# Antibody Fv substitutions against a Lactobacillus DUF1659 domain-containing protein

Target, the DUF1659 domain-containing protein from Lactobacillus: MKTNLVEQSVKFGFSGAKYKDNLKERTFKNLKLDADAQKVAQVGRALSTLQKDDGLQSAMLIQHHELELDANE

Starting Fv, numbered sequentially along each chain (H: heavy, L: light; target residues have no prefix): VH: EVQLLESGGGLVQPGGSLRLSCAASGFTFSSSSMGWVRQAPGKGLEWVSSILEITEITYYADSVKGRFTISRDNSKNTLYLQMNSLRAEDTAVYYCAKSLLGPGYYFIDYWGQGTLVTVSS VL: DIQMTQSPSSLSASVGDRVTITCRASQYIDDDLNWYQQKPGKAPKLLIYSADTLQSGVPSRFSGSGSGTDFTLTISSLQPEDFATYYCQQDYDGEWTFGQGTKVEIK

This is the structural model for those sequences.
Amino acid sequence: MKTNLVEQSVKFGFSGAKYKDNLKERTFKNLKLDADAQKVAQVGRALSTLQKDDGLQSAMLIQHHELELDANE
Amino acid sequence: EVQLLESGGGLVQPGGSLRLSCAASGFTFSSSSMGWVRQAPGKGLEWVSSILEITEITYYADSVKGRFTISRDNSKNTLYLQMNSLRAEDTAVYYCAKSLLGPGYYFIDYWGQGTLVTVSS
Amino acid sequence: DIQMTQSPSSLSASVGDRVTITCRASQYIDDDLNWYQQKPGKAPKLLIYSADTLQSGVPSRFSGSGSGTDFTLTISSLQPEDFATYYCQQDYDGEWTFGQGTKVEIK
């Protein structure tokens, strides 16, 4: 059975004193399908430097795969 | 002082194209999220498209997907909206908008004065 | 798309009245809800971000509350300069979806 990646997104958890409970989650939809986890993590770290005293606490790569079903039914 | 100045609006026939520009100054352009919001005469605000900060991820409202393209030129501090296959319902004042620098909050903190696009036969 | 529904669509009130405007999101948006004021012929102006945080320079008679799906903007004592249209807007998912607007008219 073949699968095709058709969509991916990432959820970052940014730390910072300005956020409630010192944590703000942010989802970025419509990532390029060829972006790998290392590149996504590097982007998250770069984003955390845009605001003073923010940090990157977590990153979750979310992928949607379409299953190719046999037509023999 | 943050300034956003839209240009490129005008009268165009249905099916035509226009390119809007937004000249920006007074902030770190390449690190800011930006977008376009429109307002039809006598109507409310409608988000059109966004381009996010250093990621340059783009989002589009369903009403414009496939017809409009957001882009920017960091060397010229200019945001663009290429509008193709224009329809009468695209008639609106188009505002350039800037977000606070990410990563946690993306509220719009500055707006341009708007440029009018009229799509009429 | 996340849909934002404001109510009422318009209201009339007297100077000094307490005014309440509500905004409902079609799905959970945490506290990622902003309020804007727009006067005729002008671009919108940010009043409140993160549901309840006043933007610098905004009078303290404006306040916001809510989280999740239900949000409220309150003007505690309406002033003549508060005649305007008010919009909620979500920034939860990278799309800046606006509510339909609430026009506040002063008697």

All structures and effects on binding here come from computational prediction, and none is measured.

## Trial 1: H:I54M

H:Ile54, in CDR-H2, rests against Ala46 and Leu47 on a target helix. Methionine is predicted to leave binding essentially unchanged. It keeps Ala46 and trades Leu47 for Leu50, probably an even exchange of hydrophobic contacts. The starting design remains the baseline.

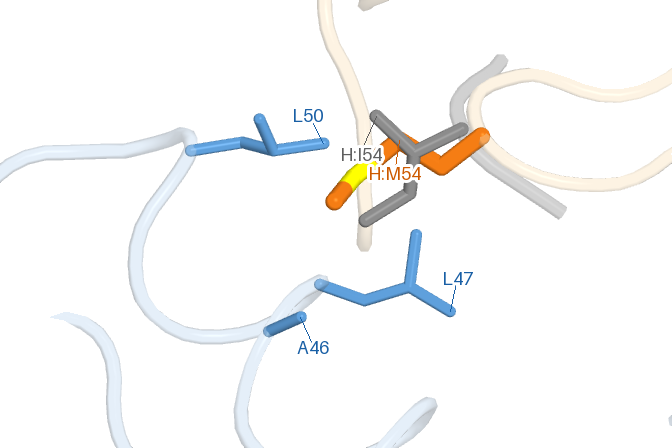
H:I54M near Ala46, Leu47 and Leu50, with the old side chain gray, the new one orange and target residues blue. Throughout, dashed lines are the polar contacts of just the one model drawn; a bond that most other predictions lack is treated as absent in the text.

## Trial 2: H:G102S + H:Y105R

In CDR-H3, H:Gly102 makes a backbone hydrogen bond to Gln51, and H:Tyr105 lies against Tyr19 and Lys24. The pair is predicted to weaken binding and is dropped. The complex cannot be modelled reliably. Arginine near Lys24 could be repelled, or serine could restrict the loop, but neither is tested alone.

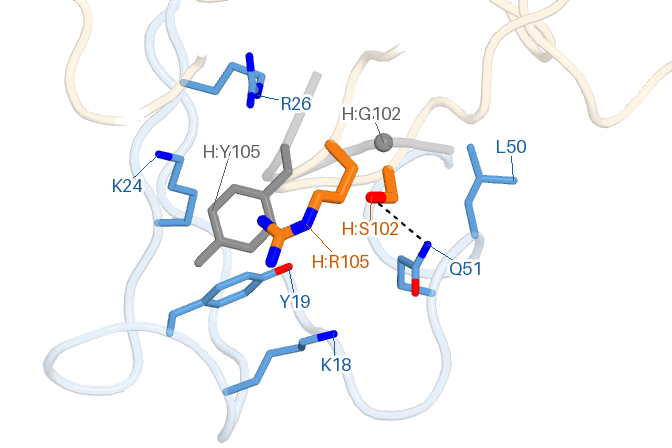
H:G102S and H:Y105R with Tyr19, Lys24, Arg26 and Gln51.

## Trial 3: H:I54W + H:G104W

H:Ile54 contacts Ala46 and Leu47, while the backbone of H:Gly104 hydrogen-bonds to Tyr19 and Arg26. Predicted binding is far weaker with the tryptophans, so the baseline stands. No dependable binding geometry emerges. Crowding is plausible, particularly where a large ring replaces glycine, though either substitution could be responsible.

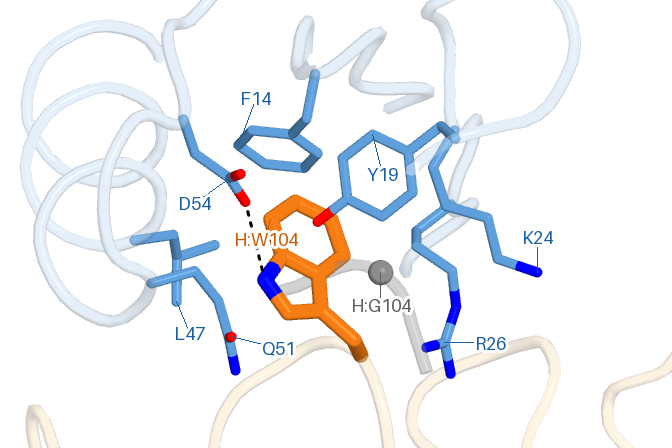
H:G104W among Phe14, Tyr19, Arg26 and Gln51.

## Trial 4: H:L52F + H:I57M

H:Leu52 sits against Phe28 on a target strand, and H:Ile57 only grazes Lys29 and Leu31. Together the substitutions are predicted to strengthen binding, and this becomes the baseline.

H:Phe52 retains Phe28, while H:Met57 reaches both Phe28 and Leu31. Fuller burial of this hydrophobic patch may explain the gain, which comes despite L:Asp30 approaching the like-charged Glu25.

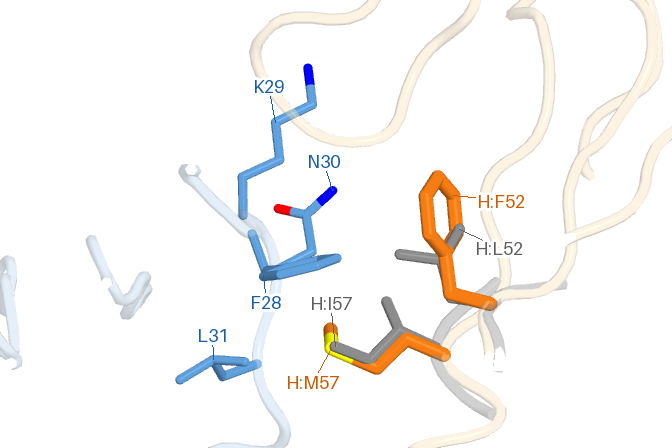
H:L52F and H:I57M beside Phe28, Lys29 and Leu31.

## Trial 5: H:S31D + H:E53F

H:Ser31, in CDR-H1, brushes Leu50, and H:Glu53 lies against Leu47 and Leu50. This pair is predicted to weaken binding sharply and is discarded. The Fv's placement becomes too uncertain to read contacts from. A charge beside Leu50 or a rigid ring against the helix might fit poorly.

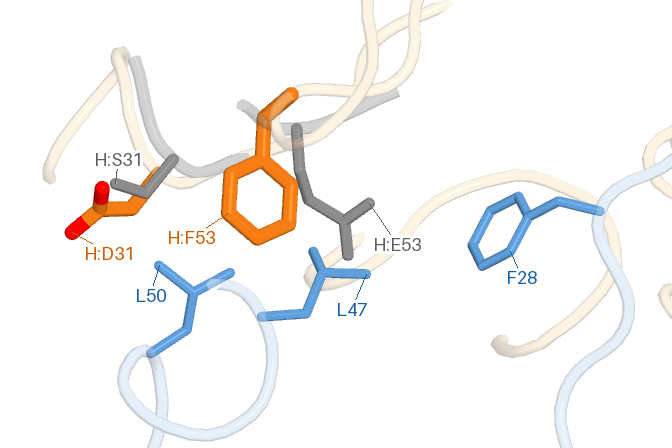
H:S31D and H:E53F near Phe28, Leu47 and Leu50, with the variant laid onto the baseline pose.

## Trial 6: H:G104S

H:Gly104 meets Tyr19 and Arg26 through backbone hydrogen bonds. Serine here is predicted to weaken binding, and glycine stays.

H:Ser104 touches Tyr19 and hydrogen-bonds to it and to Asp54, but the Arg26 bond disappears and H:Tyr105 leaves Lys24. In this pose, the new bonds may not repay the disturbance to the loop.

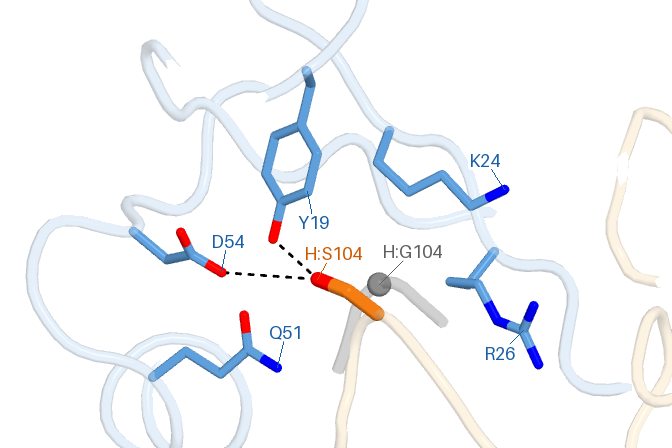
H:G104S with Tyr19, Arg26, Gln51 and Asp54.

## Trial 7: H:Y105L + L:D93H

H:Tyr105 contacts Tyr19 and Lys24. L:Asp93, in CDR-L3, touches Thr27 and forms a salt bridge with Lys29. The variant is predicted to bind more weakly and is set aside.

H:Leu105 lies against Lys18 and Tyr19, and L:His93 keeps its neighbors but loses the salt bridge. H:Ile54 also leaves Leu47. The lost charge pairing may contribute, outweighing new backbone bonds elsewhere.

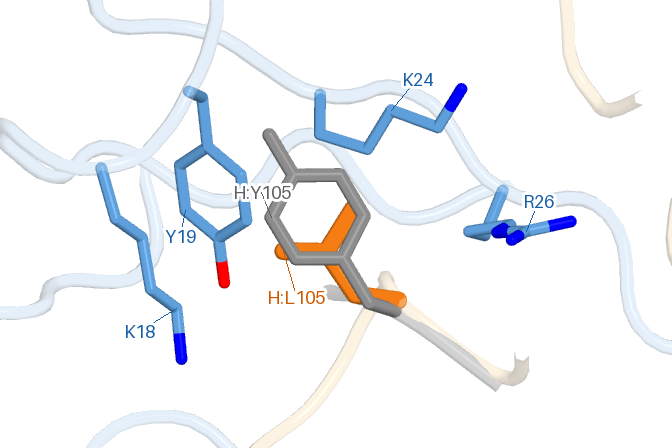
H:Y105L near Lys18, Tyr19 and Lys24.

## Trial 8: H:T55L

In the baseline, H:Thr55 makes only glancing contact with the helix residues Val43 and Leu47. Leucine is predicted to strengthen binding and is carried forward.

H:Leu55 settles against Val43, and neighboring H:Ile54 gains Phe12 and Phe28. A longer, nonpolar side chain probably suits this surface better than threonine's hydroxyl and helps seat CDR-H2 between helix and strands.

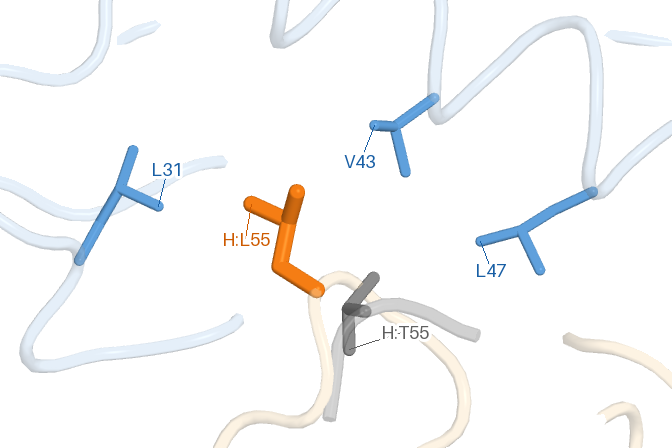
H:T55L with Leu31, Val43 and Leu47.

## Trial 9: H:L101F + L:D31I

H:Leu101 lightly touches Lys18 and Gln51, while L:Asp31, in CDR-L1, forms salt bridges with Lys20 and Lys24. A large loss of binding is predicted, and neither substitution is kept.

The Fv shifts. H:Phe101 reaches Leu47 and Leu50, but H:Ile54 loses Phe12 and Phe28, and L:Ile31 merely skims Lys24. The ring may displace CDR-H2, and isoleucine cannot replace the charge pairing; their shares of the loss are unknown.

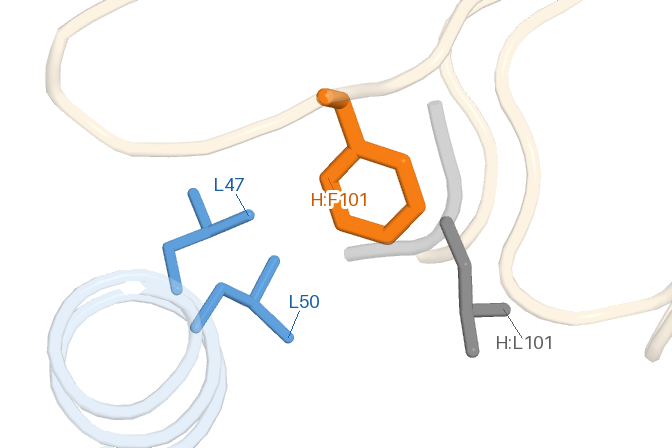
H:L101F beside Leu47 and Leu50, with the old binder laid onto the new pose.

## Trial 10: L:D52T

L:Asp52, in CDR-L2, forms a salt bridge with Lys20. Predicted binding is about the same with threonine, so the baseline holds. L:Thr52 hydrogen-bonds to the same lysine, suggesting that a neutral polar partner is enough here.

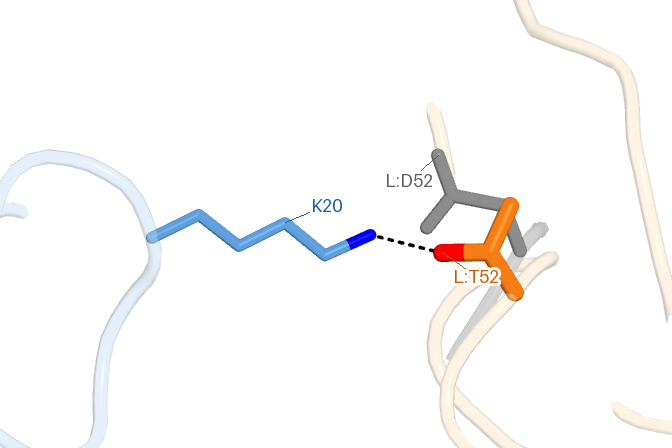
L:D52T next to Lys20.

## Trial 11: H:I54M + H:G104S

H:Ile54 now contacts Phe12, Phe28 and Leu47, and H:Gly104 makes a backbone hydrogen bond to Arg26. The combination is predicted to strengthen binding and becomes the baseline.

The pose shifts, bringing H:Met54 onto Val43, H:Phe52 onto Leu47, and H:Leu55 onto Leu31 and Val40. H:Ser104 rests against Tyr19 and hydrogen-bonds to Gln51. Singly, on earlier baselines, methionine was neutral and serine unfavorable. Their benefit therefore seems to depend on each other or on intervening changes such as H:T55L.

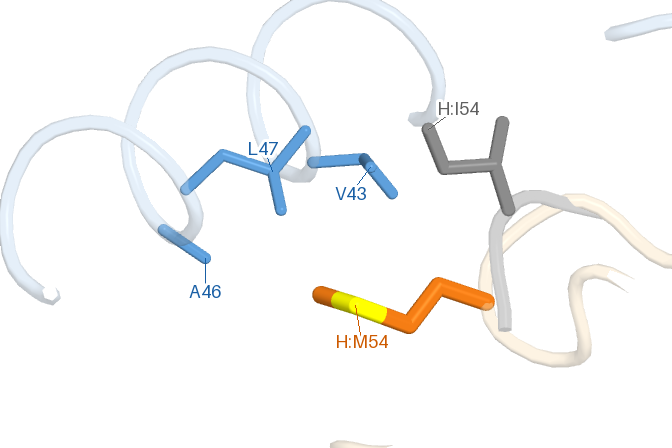
H:I54M near Val43, Ala46 and Leu47, with the old binder laid onto the new pose.

## Trial 12: H:T58D

The backbone of H:Thr58 hydrogen-bonds to Asn30 in a target loop. Aspartate is predicted to weaken binding and is not retained.

H:Asp58 has no consistent target contact, and L:Asp32 loses its close fit against Arg26. Threonine's branched side chain may help hold the backbone in position, so a substitution can matter even where the contact is through the main chain.

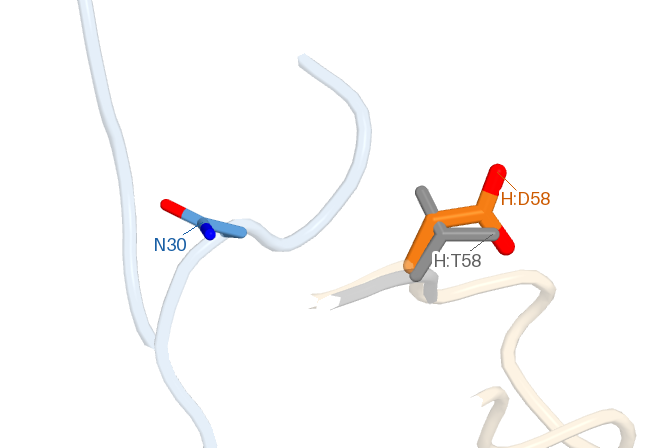
H:T58D beside Asn30.

## Trial 13: L:D31E

L:Asp31 forms a salt bridge with Lys24. Lengthening it to glutamate has no clear predicted effect on binding, and aspartate stays. The bridge survives, although H:Pro103 loses Leu50. The flexible lysine can probably accommodate either acid.

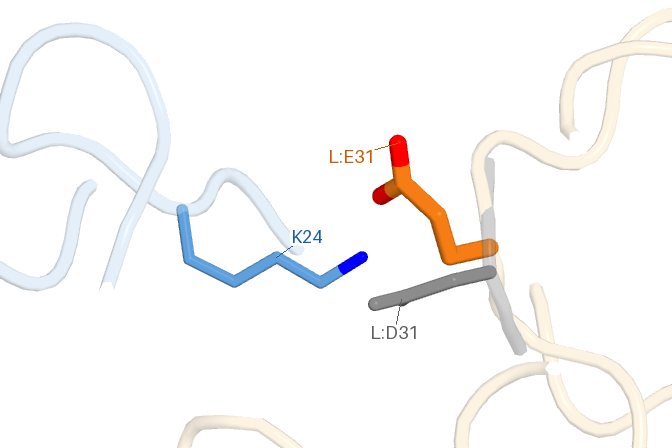
L:D31E next to Lys24.

## Trial 14: H:M57I + H:S99M + H:Y106N + L:G94P

H:Met57 contacts Phe28, Asn30 and Leu31, and H:Tyr106 lies against Arg26 and Phe28. H:Ser99 and L:Gly94 have no stable target contacts. The set is predicted to strengthen binding, making it the new baseline.

The restored H:Ile57 keeps Asn30 and Leu31. H:Asn106 only grazes Arg26, L:Pro94 brushes Thr27, and H:Met99 makes no lasting contact. Meanwhile, H:Leu55 and H:Leu101 take up Phe28, and H:Ser104 adds a backbone bond to Gln51. Removing the tyrosine may free space, and proline may stiffen CDR-L3, but no substitution can be credited individually.

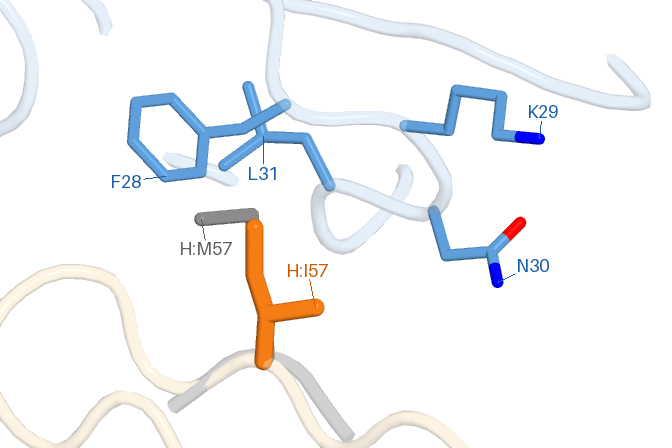
H:M57I with Phe28, Asn30 and Leu31.

## Trial 15: H:P103Y + H:S104E

H:Pro103 nestles against Phe14, Leu47 and Gln51, with a backbone bond to Arg26. H:Ser104 touches Tyr19 and hydrogen-bonds to Arg26 and Gln51. Binding is predicted to weaken, and the pair is dropped.

H:Tyr103 reaches Phe28 but loses the Arg26 bond. H:Glu104 gives up the Gln51 hydrogen bonds and sits close to Asp54. Charge repulsion and the loss of proline's constraint on the loop are both plausible costs.

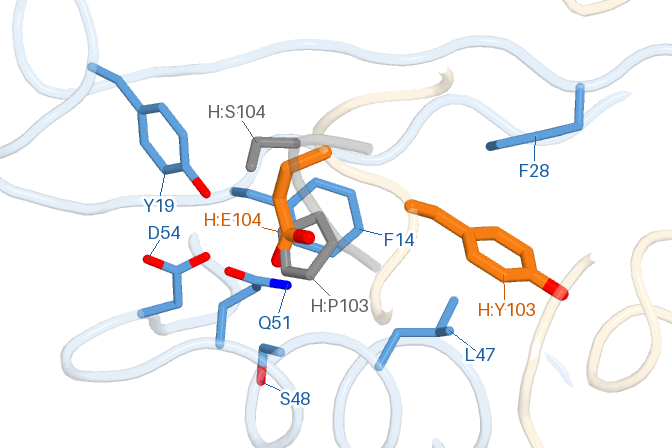
H:P103Y and H:S104E among Phe14, Tyr19, Phe28, Leu47, Gln51 and Asp54.

## Trial 16: H:M54V + H:L55V

H:Met54 contacts Val43, and H:Leu55 spans Phe12, Phe28 and Val43. The valines are predicted to weaken binding, leaving the baseline unchanged.

H:Val54 moves to Ala46, Leu47 and Leu50, while H:Val55 no longer reaches Phe12. H:Phe52 also loses Phe28, and H:Ile57 and H:Tyr59 lose Asn30. The shorter side chains probably seat CDR-H2 less well.

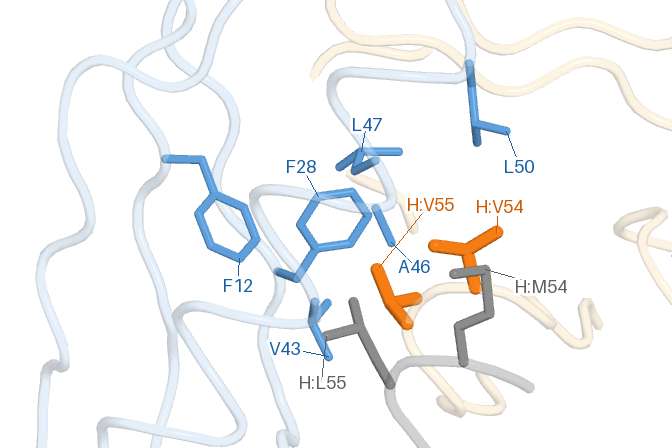
H:M54V and H:L55V with Phe12, Phe28, Val43, Ala46, Leu47 and Leu50.

## Final design

The best design is that of trial 14, predicted to bind far more strongly than the start through a confidently modelled interface. It carries H:L52F + H:I54M + H:T55L + H:S99M + H:G104S + H:Y106N + L:G94P.

Final sequence: VH: EVQLLESGGGLVQPGGSLRLSCAASGFTFSSSSMGWVRQAPGKGLEWVSSIFEMLEITYYADSVKGRFTISRDNSKNTLYLQMNSLRAEDTAVYYCAKMLLGPSYNFIDYWGQGTLVTVSS VL: DIQMTQSPSSLSASVGDRVTITCRASQYIDDDLNWYQQKPGKAPKLLIYSADTLQSGVPSRFSGSGSGTDFTLTISSLQPEDFATYYCQQDYDPEWTFGQGTKVEIK

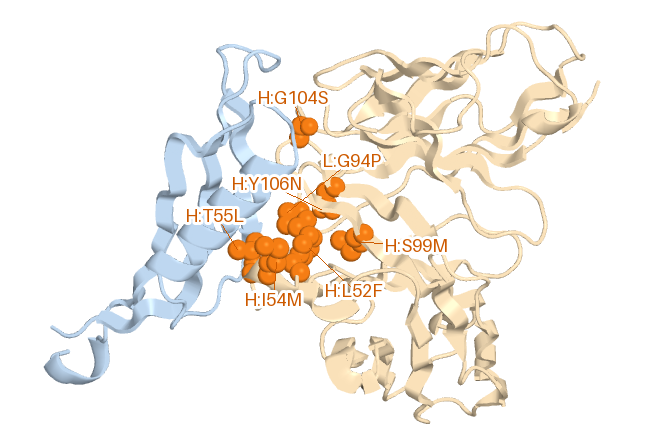
The final complex, with the target pale blue, the binder pale orange and side chains that differ from the start as orange spheres.

## What this target wants

The predictions favor hydrophobic side chains with enough reach to cover Phe12, Phe28, Leu31, Val43 and Leu47. H:Phe52, H:Met54, H:Leu55, H:Ile57 and H:Leu101 supply them, with leucine at H:55 the clearest individual gain.

At the tip of CDR-H3, they favor compact residues: H:Pro103 against Phe14 and Leu47, and H:Ser104 bonding to Arg26 and Gln51, though serine is favored only alongside the altered CDR-H2. Along Lys29 and Asn30, H:Tyr59 provides packing and a hydrogen bond to the target backbone, and threonine is preferred to aspartate at H:58.

Acidic residues complement the target's basic side chains. L:Asp30, L:Asp31 and L:Asp32 meet Lys24; L:Asp32 and L:Asp91 meet Arg26; L:Asp93 and L:Glu95 meet Lys29; and H:Glu56 meets Lys32. Glutamate at L:31 and threonine at L:52 appear tolerated.

The predictions disfavor variants that put bulky aromatics at H:53, H:54, H:101, H:103 or H:104, shorten both H:54 and H:55, place an acid beside Asp54, or remove the charge at L:31 or L:93. These warnings come from paired substitutions, so each is less certain on its own.